What one nanobody's changes suggest about binding a Gualtarvirus phage protein

The target was a phage protein from Gualtarvirus, possibly just one domain of it: MYAYAVVYKDKDGYVEYVKNPDTDSYMLYDNNQTAQKAVSFIKEYYKNLLKPKVITKRRFFKKEIIYERIPDVLRNQYKNILNTITVKKVSIL
The binder was a nanobody, its residues numbered straight along the chain, and it started as: QVQLVESGGGLVQAEGSLRLSCLVSGDIPSPGELGWYRQAPGKQREFVARIIVVIGPDYADSVRGRFTISKDNSKKTLYLQMGSLQPEDTAVYYCRLDSGTIYWGQGTQVTVSS

Co-folded model of the target and the binder:
């Protein structure tokens, strides 16, 4: 019997199994299509994290645009997740 | 629609502990990043802690080792356990959800006396 797991590779190249942050259960699916949707969802989340975030402040009746910074270590982790997250077919018996 | 309600703030002595809660109400159709930010008087709002989807907990250097972020999905509640509190931790603490749209709570005051 097989399932479809969402996985990524850590900085050392080891496969890590992703948990659903809302259920705290591993992201395991009974079909590839559902697993691919989950991967696409996470990819869009990480693409959004990598976009500059605009913070608009009002100062003396002026708008000031400030961009939220992402520390380099986190930016590299985000890129690694985005580049390596995928579906892996796994045996569950 | 999503609403965030913080609680658990108060007055505490230096070296004390406090636990903040953030109740998340409404439906979140996608994975979201939950976190805590704070704002001291006269300062910009600053990052404290967050739970990054996949990666997990992340902390500002100023609180690493003293604060612990966690969540209870059954209660739809985000927590911030604050230990070894110092006067510099005095601020209004805000819960934040980034689900593609950014939501903020109303904030809860934490005051640390020496």
């Amino acid at each position: 019997m097989y399932a479809y797991a969402v996985v990524y590779k850590d900085k050392d190249g080891y496969v890590e199994y992703v948990k659903n942050p809302d259920t705290d259960s591993y992201m395991l699916y009974d079909n590839n299509q559902t697993a691919q949707k989950a991967v696409s969802f996470i990819k869009e989340y990480y693409k959004n994290l990598l976009k500059p975030k605009v913070i608009t402040k009002r100062r003396f009746f002026k708008k000031e645009i400030i961009y939220e910074r992402i520390p380099d270590v986190l930016r590299n982790q985000y890129k690694n997740i985005l580049n390596t997250i995928t579906v892996k077919k796994v045996s569950i018996l | 629609q999503v609403q965030l309600v913080e609680s658990g703030g108060g007055l505490v002595q230096a070296e004390g502990s406090l636990r903040l809660s953030c109740l998340v109400s409404g439906d979140i159709p996608s994975p979201g990043e939950l976190g805590w930010y704070r704002q001291a008087p006269g300062k910009q709002r600053e990052f404290v802690a967050r739970i990054i989807v996949v990666i997990g907990p992340d902390y500002a250097d100023s609180v690493r080792g003293r604060f612990t972020i966690s969540k209870d999905n059954s209660k739809k509640t985000l927590y911030l356990q604050m230990g070894s509190l110092q006067p510099e931790d005095t601020a209004v603490y805000y819960c934040r959800l980034d689900s593609g749209t950014i939501y903020w709570g109303q904030g809860t005051q934490v005051t640390v006396s020496s």
Structures and outcomes alike were computed, the effect of each change being inferred from how a structure prediction model rated the interface; nothing was measured.

The first round made one substitution in the starting design, our first incumbent: p.Arg50Lys. Computationally, the binder carrying it bound far less favorably than the incumbent, which stayed in place. Residue 50 sits in CDR2, where the arginine only grazed target Leu74 and Tyr78. With lysine, the model found no placement it trusted. Lysine keeps the positive charge, so charge alone was probably not what mattered, and such light contacts do not explain so large a drop.

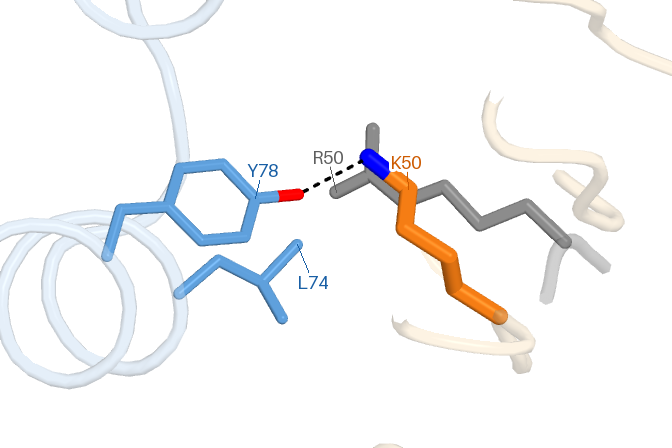
Close-up of p.Arg50Lys, with the old side chain in gray, the new one in orange and target residues Leu74 and Tyr78 in blue. In every panel, a dashed line is a polar contact in that particular model; the text follows the consensus of the predictions, so the two can differ.

The next round paired p.Val54Ala + p.Gly100Leu. Against the incumbent, the pair was predicted to lose heavily on binding, and it was dropped. Val54, in CDR2, had been nestled against target Tyr8, Val18 and Tyr46; Gly100, in CDR3, just brushed Asn48. Neither new residue was placed with confidence. Alanine is smaller and would probably fill that greasy spot less well, but the leucine may have contributed too.

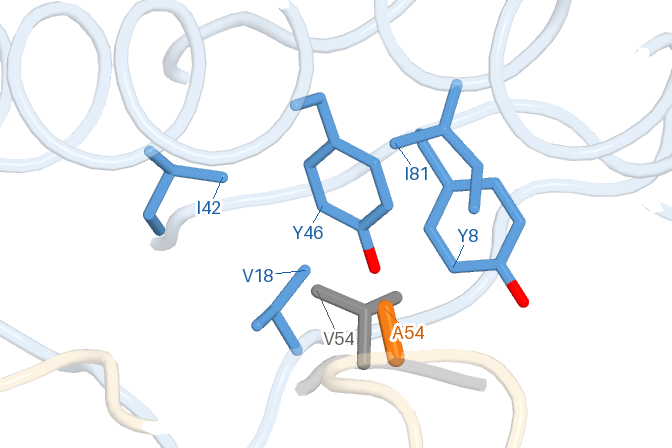
Close-up of p.Val54Ala near target residues Tyr8, Val18, Ile42, Tyr46 and Ile81.

Then came p.Pro31Ile + p.Val54Phe. The predicted affinity class was compromised, and the incumbent held. Pro31, in CDR1, had rested on target Phe41, while Val54 had its contacts with Tyr8, Val18 and Tyr46. The model could not settle either replacement. Phenylalanine is much bulkier than valine and may have been too large for the space, though the round cannot separate it from the change at 31.

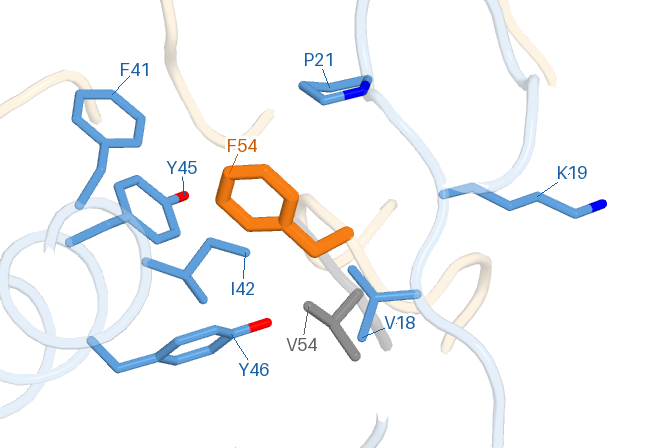
Close-up of p.Val54Phe near target residues Val18, Lys19, Pro21, Phe41, Ile42, Tyr45 and Tyr46.

The following round combined p.Glu33Ile + p.Val54Tyr. With both applied, binding was predicted to go down, so neither was kept. Glu33, in CDR1, had lain against target Tyr45, and Val54 was in the same pocket as before. Again no reliable placement emerged. Tyrosine brings bulk to 54, and isoleucine removes the charge at 33; either could have hurt.

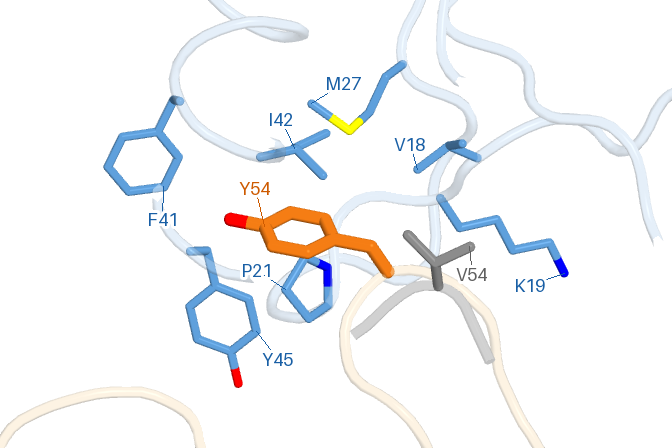
Close-up of p.Val54Tyr near target residues Val18, Lys19, Pro21, Met27, Phe41, Ile42 and Tyr45.

Next we had p.Ile52Leu + p.Gly100Pro. Computationally, the binder carrying both bound less favorably than the incumbent, which was retained. Ile52, in CDR2, had packed against target Tyr78, and Gly100 had its glancing touch on Asn48. The model was unsure where either new residue went. Leucine is about as greasy and as large as isoleucine, so the rigid proline in place of flexible glycine is a reasonable suspect, but only that.

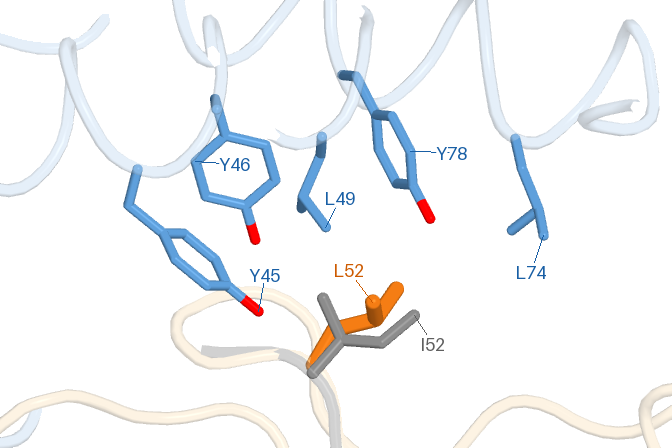
Close-up of p.Ile52Leu near target residues Tyr45, Tyr46, Leu49, Leu74 and Tyr78.

The round after that tried p.Pro29Ser + p.Gly100Ile. Against the incumbent, this pair likely lost on binding, by prediction, and was set aside. Pro29, in CDR1, had no lasting contact with the target, and Gly100 had only its faint one with Asn48. The new contacts could not be read with confidence. Isoleucine adds bulk where there had been no side chain, which may have been awkward, but the old contacts do not settle the matter.

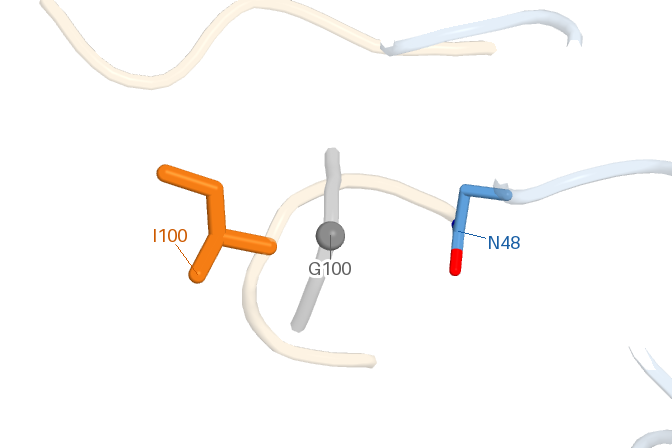
Close-up of p.Gly100Ile, laid onto the earlier design's pose, near target residue Asn48.

Now p.Ile55Asp + p.Asp98Thr. The predicted affinity class was badly compromised, and the incumbent stood. Ile55, in CDR2, had packed against target Gln77, Tyr78 and Ile81; Asp98, in CDR3, had formed a salt bridge with target Lys53. Neither replacement was confidently posed. Aspartate puts a charge on a largely greasy patch, and threonine has no charge with which to answer Lys53, so both changes had a plausible cost.

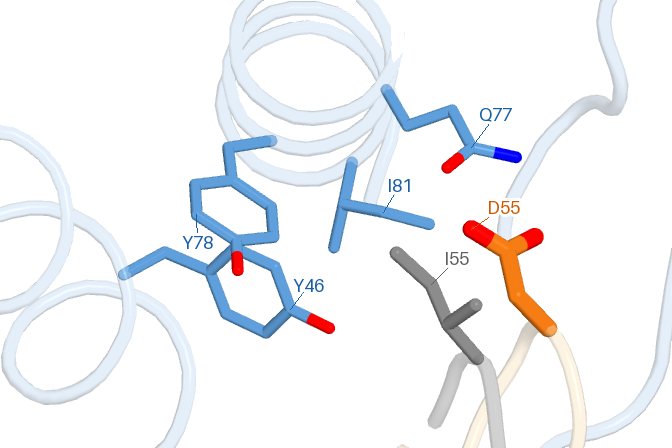
Close-up of p.Ile55Asp, laid onto the earlier design's pose, near target residues Tyr46, Gln77, Tyr78 and Ile81.

We went back to two familiar positions with p.Glu33Arg + p.Val54Ile. Binding was predicted to go down with the two applied, and the incumbent continued. Glu33 had been against target Tyr45, and Val54 against Tyr8, Val18 and Tyr46. The model offered no dependable pose. Isoleucine is only slightly larger than valine, whereas arginine reverses the charge at 33, so the arginine may have been the heavier burden; the round does not prove it.

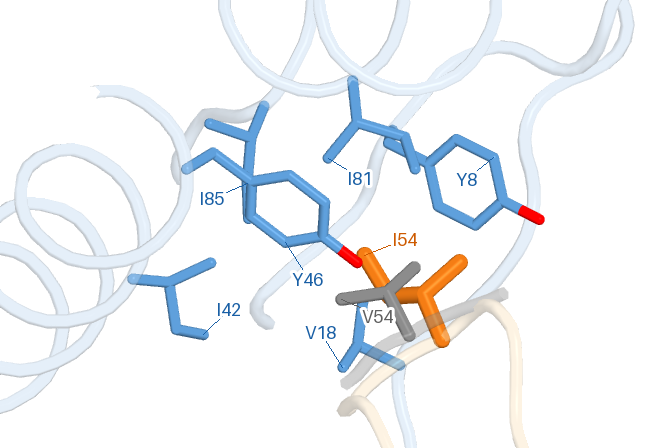
Close-up of p.Val54Ile near target residues Tyr8, Val18, Ile42, Tyr46, Ile81 and Ile85.

The next pair was p.Ser30Leu + p.Val54Asp. Computationally, the binder carrying them bound far less favorably than the incumbent, and they went no further. Ser30, in CDR1, had only skimmed target Asp22 and Phe41, while Val54 held its usual contacts. No trustworthy placement came back. A charged aspartate in place of valine, facing Val18 and two tyrosines, probably was costly, although leucine at 30 was never tested alone.

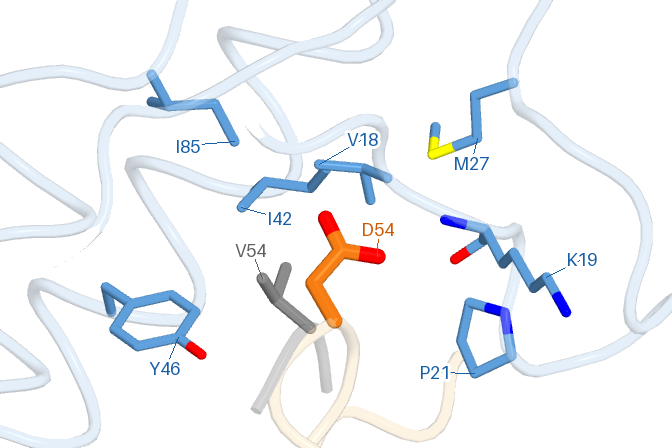
Close-up of p.Val54Asp, laid onto the earlier design's pose, near target residues Val18, Lys19, Pro21, Met27, Ile42, Tyr46 and Ile85.

Then p.Ser30Pro + p.Ile55Gly. Against the incumbent, the predictions had this pair losing by a wide margin, so it was discarded. Ser30 was the light toucher of Asp22 and Phe41; Ile55 was the residue set against Gln77, Tyr78 and Ile81. The model could not fix the new arrangement. Glycine has no side chain to cover that patch, which likely hurt, with proline's share unknown.

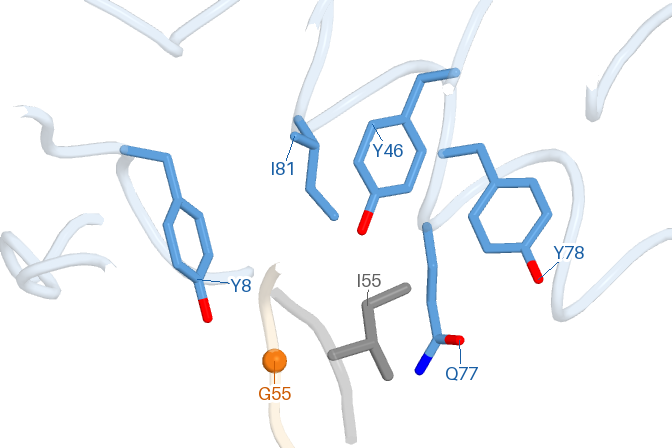
Close-up of p.Ile55Gly near target residues Tyr8, Tyr46, Gln77, Tyr78 and Ile81.

The round that followed took p.Val53Ser + p.Gly100Tyr. The predicted affinity class was compromised, and the incumbent was unchanged. Val53, in CDR2, had packed against target Tyr45, and its backbone had hydrogen-bonded to Tyr45 and Tyr46. Gly100 still just reached Asn48. What replaced those contacts was unclear. Serine is smaller and more polar than valine, so it probably covered Tyr45 less well, but the bulky tyrosine at 100 came along with it.

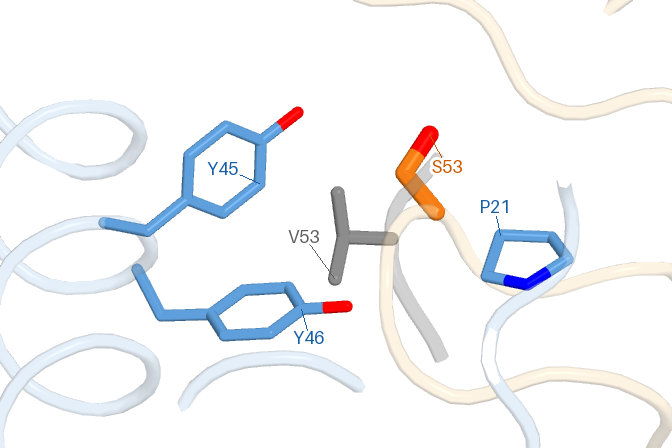
Close-up of p.Val53Ser near target residues Pro21, Tyr45 and Tyr46.

A single substitution came next: p.Ile52Thr. With it applied, binding was predicted to stay about flat, and the incumbent was kept. Ile52 had packed against target Tyr78; Thr52 instead touched Tyr45 and hydrogen-bonded to Tyr46. Elsewhere, the backbone of Val53 lost its bond to Tyr46, while Glu33 gained one to Tyr78. Threonine's polar group seems to have made up for the greasy contact it gave away.

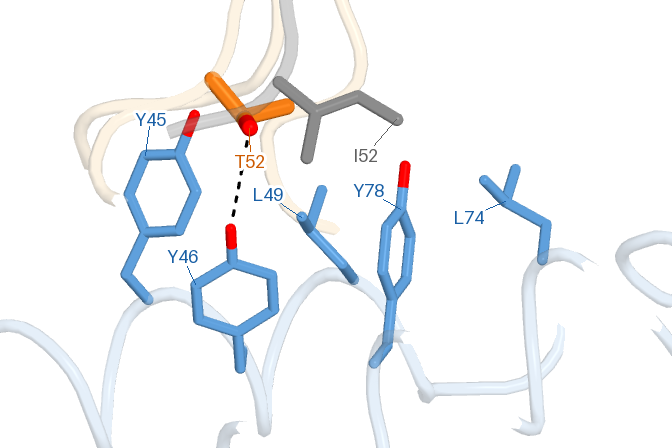
Close-up of p.Ile52Thr near target residues Tyr45, Tyr46, Leu49, Leu74 and Tyr78.

Another single followed, p.Val53Ile. Computationally, the binder carrying it bound far more favorably than the incumbent, and it became the new incumbent. Ile53 kept the packing on target Tyr45 and the backbone hydrogen bonds to Tyr45 and Tyr46, and it added contact with Ile42. The likely reason is simple: isoleucine is a little larger than valine and just as greasy, so it covered more of a greasy surface.

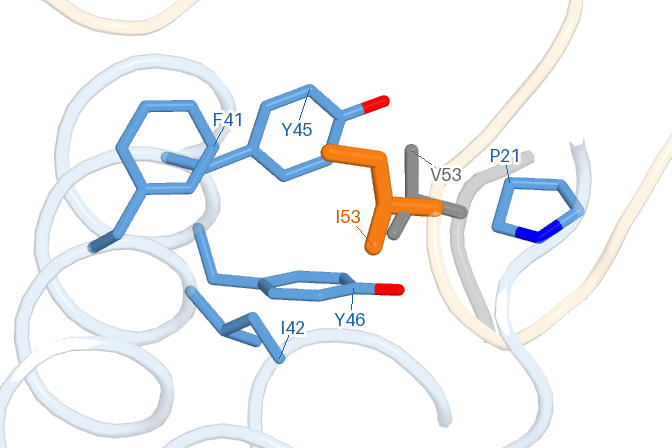
Close-up of p.Val53Ile near target residues Pro21, Phe41, Ile42, Tyr45 and Tyr46.

On that background we had p.Pro31Asp. Against the incumbent, it likely lost on binding, by prediction, and Pro31 stayed. In the Ile53 design, Pro31 had packed on target Phe41, Glu44 and Tyr45, with a backbone hydrogen bond to Asn48. Asp31 kept only Phe41, though the binder's Tyr37 picked up a hydrogen bond to Glu68. A negative charge near Glu44 would be expected to be unwelcome.

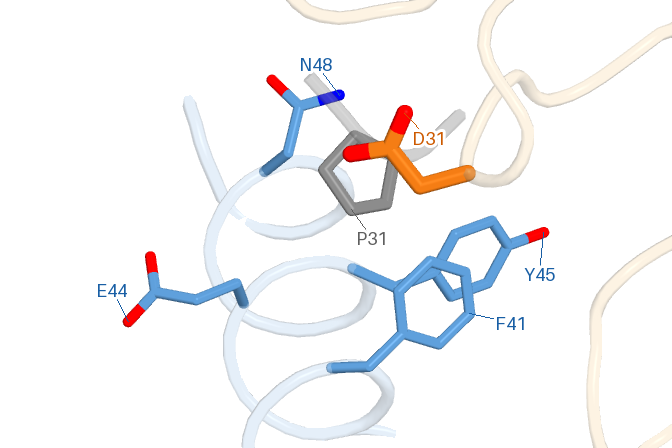
Close-up of p.Pro31Asp near target residues Phe41, Glu44, Tyr45 and Asn48.

Then p.Glu33Trp. The predicted affinity class was severely compromised, and Glu33 was retained. It had been packing on target Tyr45 and Leu49; the tryptophan had no pose the model would stand behind. Tryptophan is far larger than glutamate and uncharged, so it may simply not have fitted.

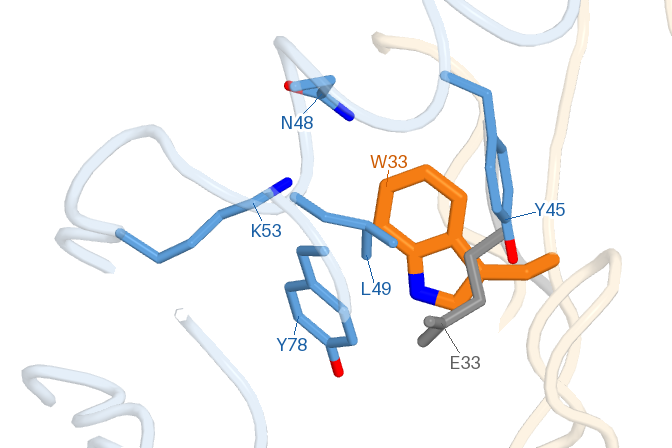
Close-up of p.Glu33Trp near target residues Tyr45, Asn48, Leu49, Lys53 and Tyr78.

The next round joined p.Gly32Leu + p.Ile55Leu. With both applied, binding was predicted to go up, plainly, and both were carried forward. Gly32, in CDR1, had scarcely met target Tyr45; Leu32 packed on Phe41, Ile42 and Tyr45. Leu55 kept Tyr78 and Ile81 and exchanged Gln77 for Tyr46. The whole pose shifted, costing Ile52 its contact with Tyr78 and Ile53 its backbone bond to Tyr45. New greasy contact from Leu32 probably helped, but the two changes were not separated.

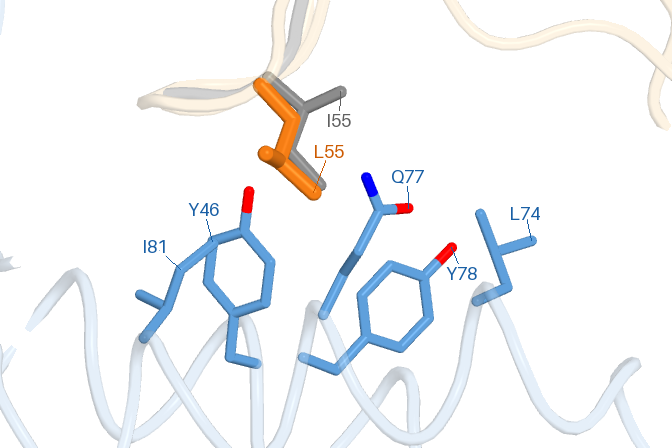
Close-up of p.Ile55Leu near target residues Tyr46, Leu74, Gln77, Tyr78 and Ile81.

We returned to 53 with p.Ile53Pro. Computationally, the binder carrying it bound far less favorably than the incumbent, so Ile53 remained. It had packed on target Val18, Pro21, Ile42 and Tyr45, with a backbone hydrogen bond to Tyr46. Pro53 kept that bond and Tyr45 but lost the other three, and Leu32 let go of Ile42 and Tyr45. Proline is rigid and less extended than isoleucine, which probably explains the thinner contact.

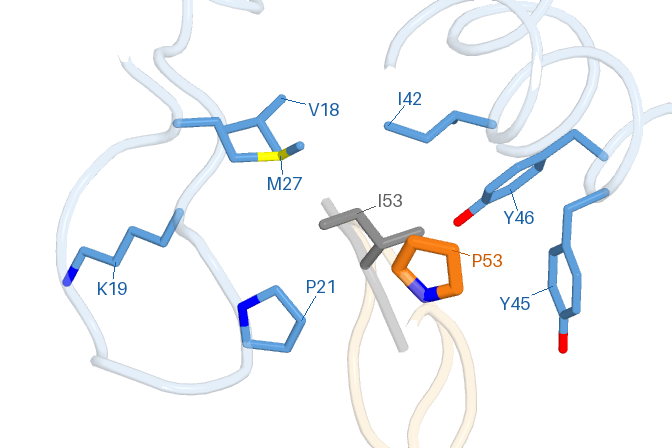
Close-up of p.Ile53Pro near target residues Val18, Lys19, Pro21, Met27, Ile42, Tyr45 and Tyr46.

Position 50 came up again as p.Arg50Gln. Against the incumbent, it was predicted to lose heavily, and the arginine stayed. Arg50 had lightly touched target Tyr45, Leu49 and Tyr78; Gln50 could not be placed with confidence. Glutamine drops the charge that lysine had kept, yet both fared far worse, so something particular to arginine seems to matter. The contacts do not show what.

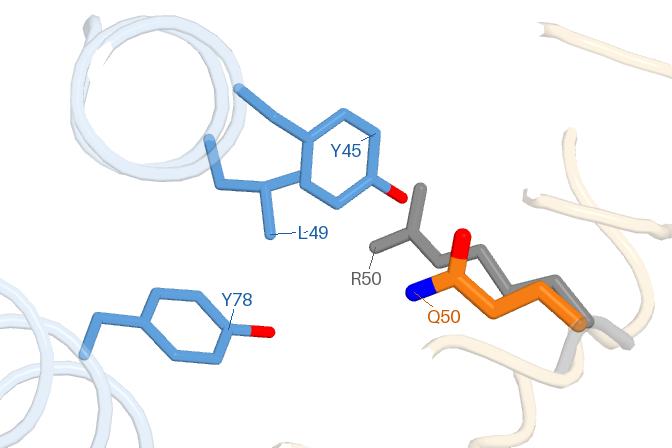
Close-up of p.Arg50Gln, laid onto the earlier design's pose, near target residues Tyr45, Leu49 and Tyr78.

Next came p.Ser30Phe + p.Asp58Glu. The predicted affinity class was improved, plainly, and both joined the incumbent. Ser30 had by then no steady contact; Phe30 packed on target Ala38 and Phe41. Asp58, in CDR2, had grazed Leu74 and Tyr78; Glu58 packed on Tyr78 and hydrogen-bonded to it. An aromatic ring on a greasy patch and a longer acidic side chain both make sense here, but the credit is shared.

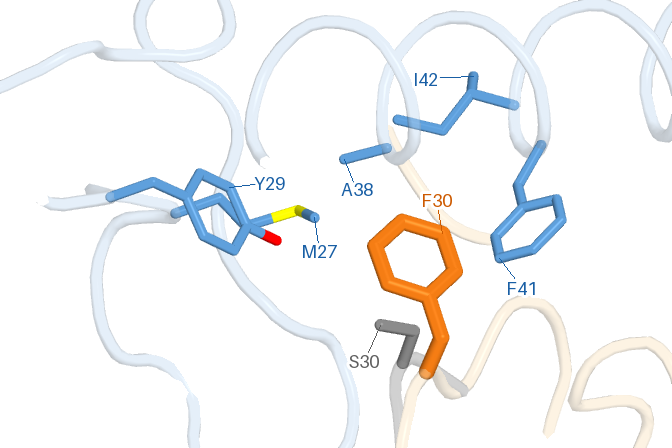
Close-up of p.Ser30Phe near target residues Met27, Tyr29, Ala38, Phe41 and Ile42.

That was the last round, and its design was the best overall, predicted to be far better than the start. It carried p.Ser30Phe + p.Gly32Leu + p.Val53Ile + p.Ile55Leu + p.Asp58Glu: QVQLVESGGGLVQAEGSLRLSCLVSGDIPFPLELGWYRQAPGKQREFVARIIIVLGPEYADSVRGRFTISKDNSKKTLYLQMGSLQPEDTAVYYCRLDSGTIYWGQGTQVTVSS

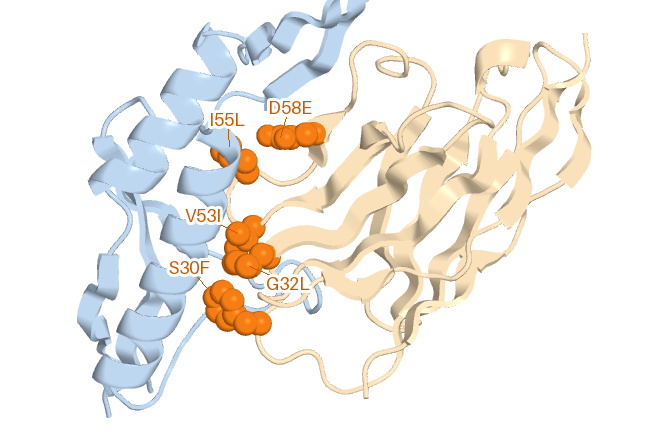
The whole final complex, with the target in pale blue, the binder in pale orange and the side chains that differ from the start as orange spheres.

So what does this target want from a binder? The predictions favor a greasy ridge from CDR1 and CDR2 laid over target Phe41, Ile42, Tyr45, Tyr46, Tyr78 and Ile81. The clearest lesson is at 53, where single changes showed isoleucine far ahead of valine and proline far behind isoleucine. At 54, valine was never bettered, though every alternative came with a partner. At 55, keep a greasy side chain: leucine appeared in a winning pair, aspartate and glycine in heavily losing ones. Phe30, Leu32 and Glu58 look favorable, but each arrived in company, and leucine or proline at 30 sat in losing pairs.

Position 52 is more forgiving, since threonine roughly matched isoleucine. Keep Arg50, even without a clear reason, and keep Glu33 and Pro31, whose replacements all did worse, alone or paired. In the framework, Lys71 and Lys76 were modelled in salt bridges with target Asp22, and Asn73 hydrogen-bonded to the backbone of Thr23; none of these was varied, so they are best left alone. What the predictions advise against is a charge facing the greasy patch at 54 or 55, tryptophan at 33, and, more tentatively, any side chain in place of Gly100, because all four that were tried there sat in losing pairs.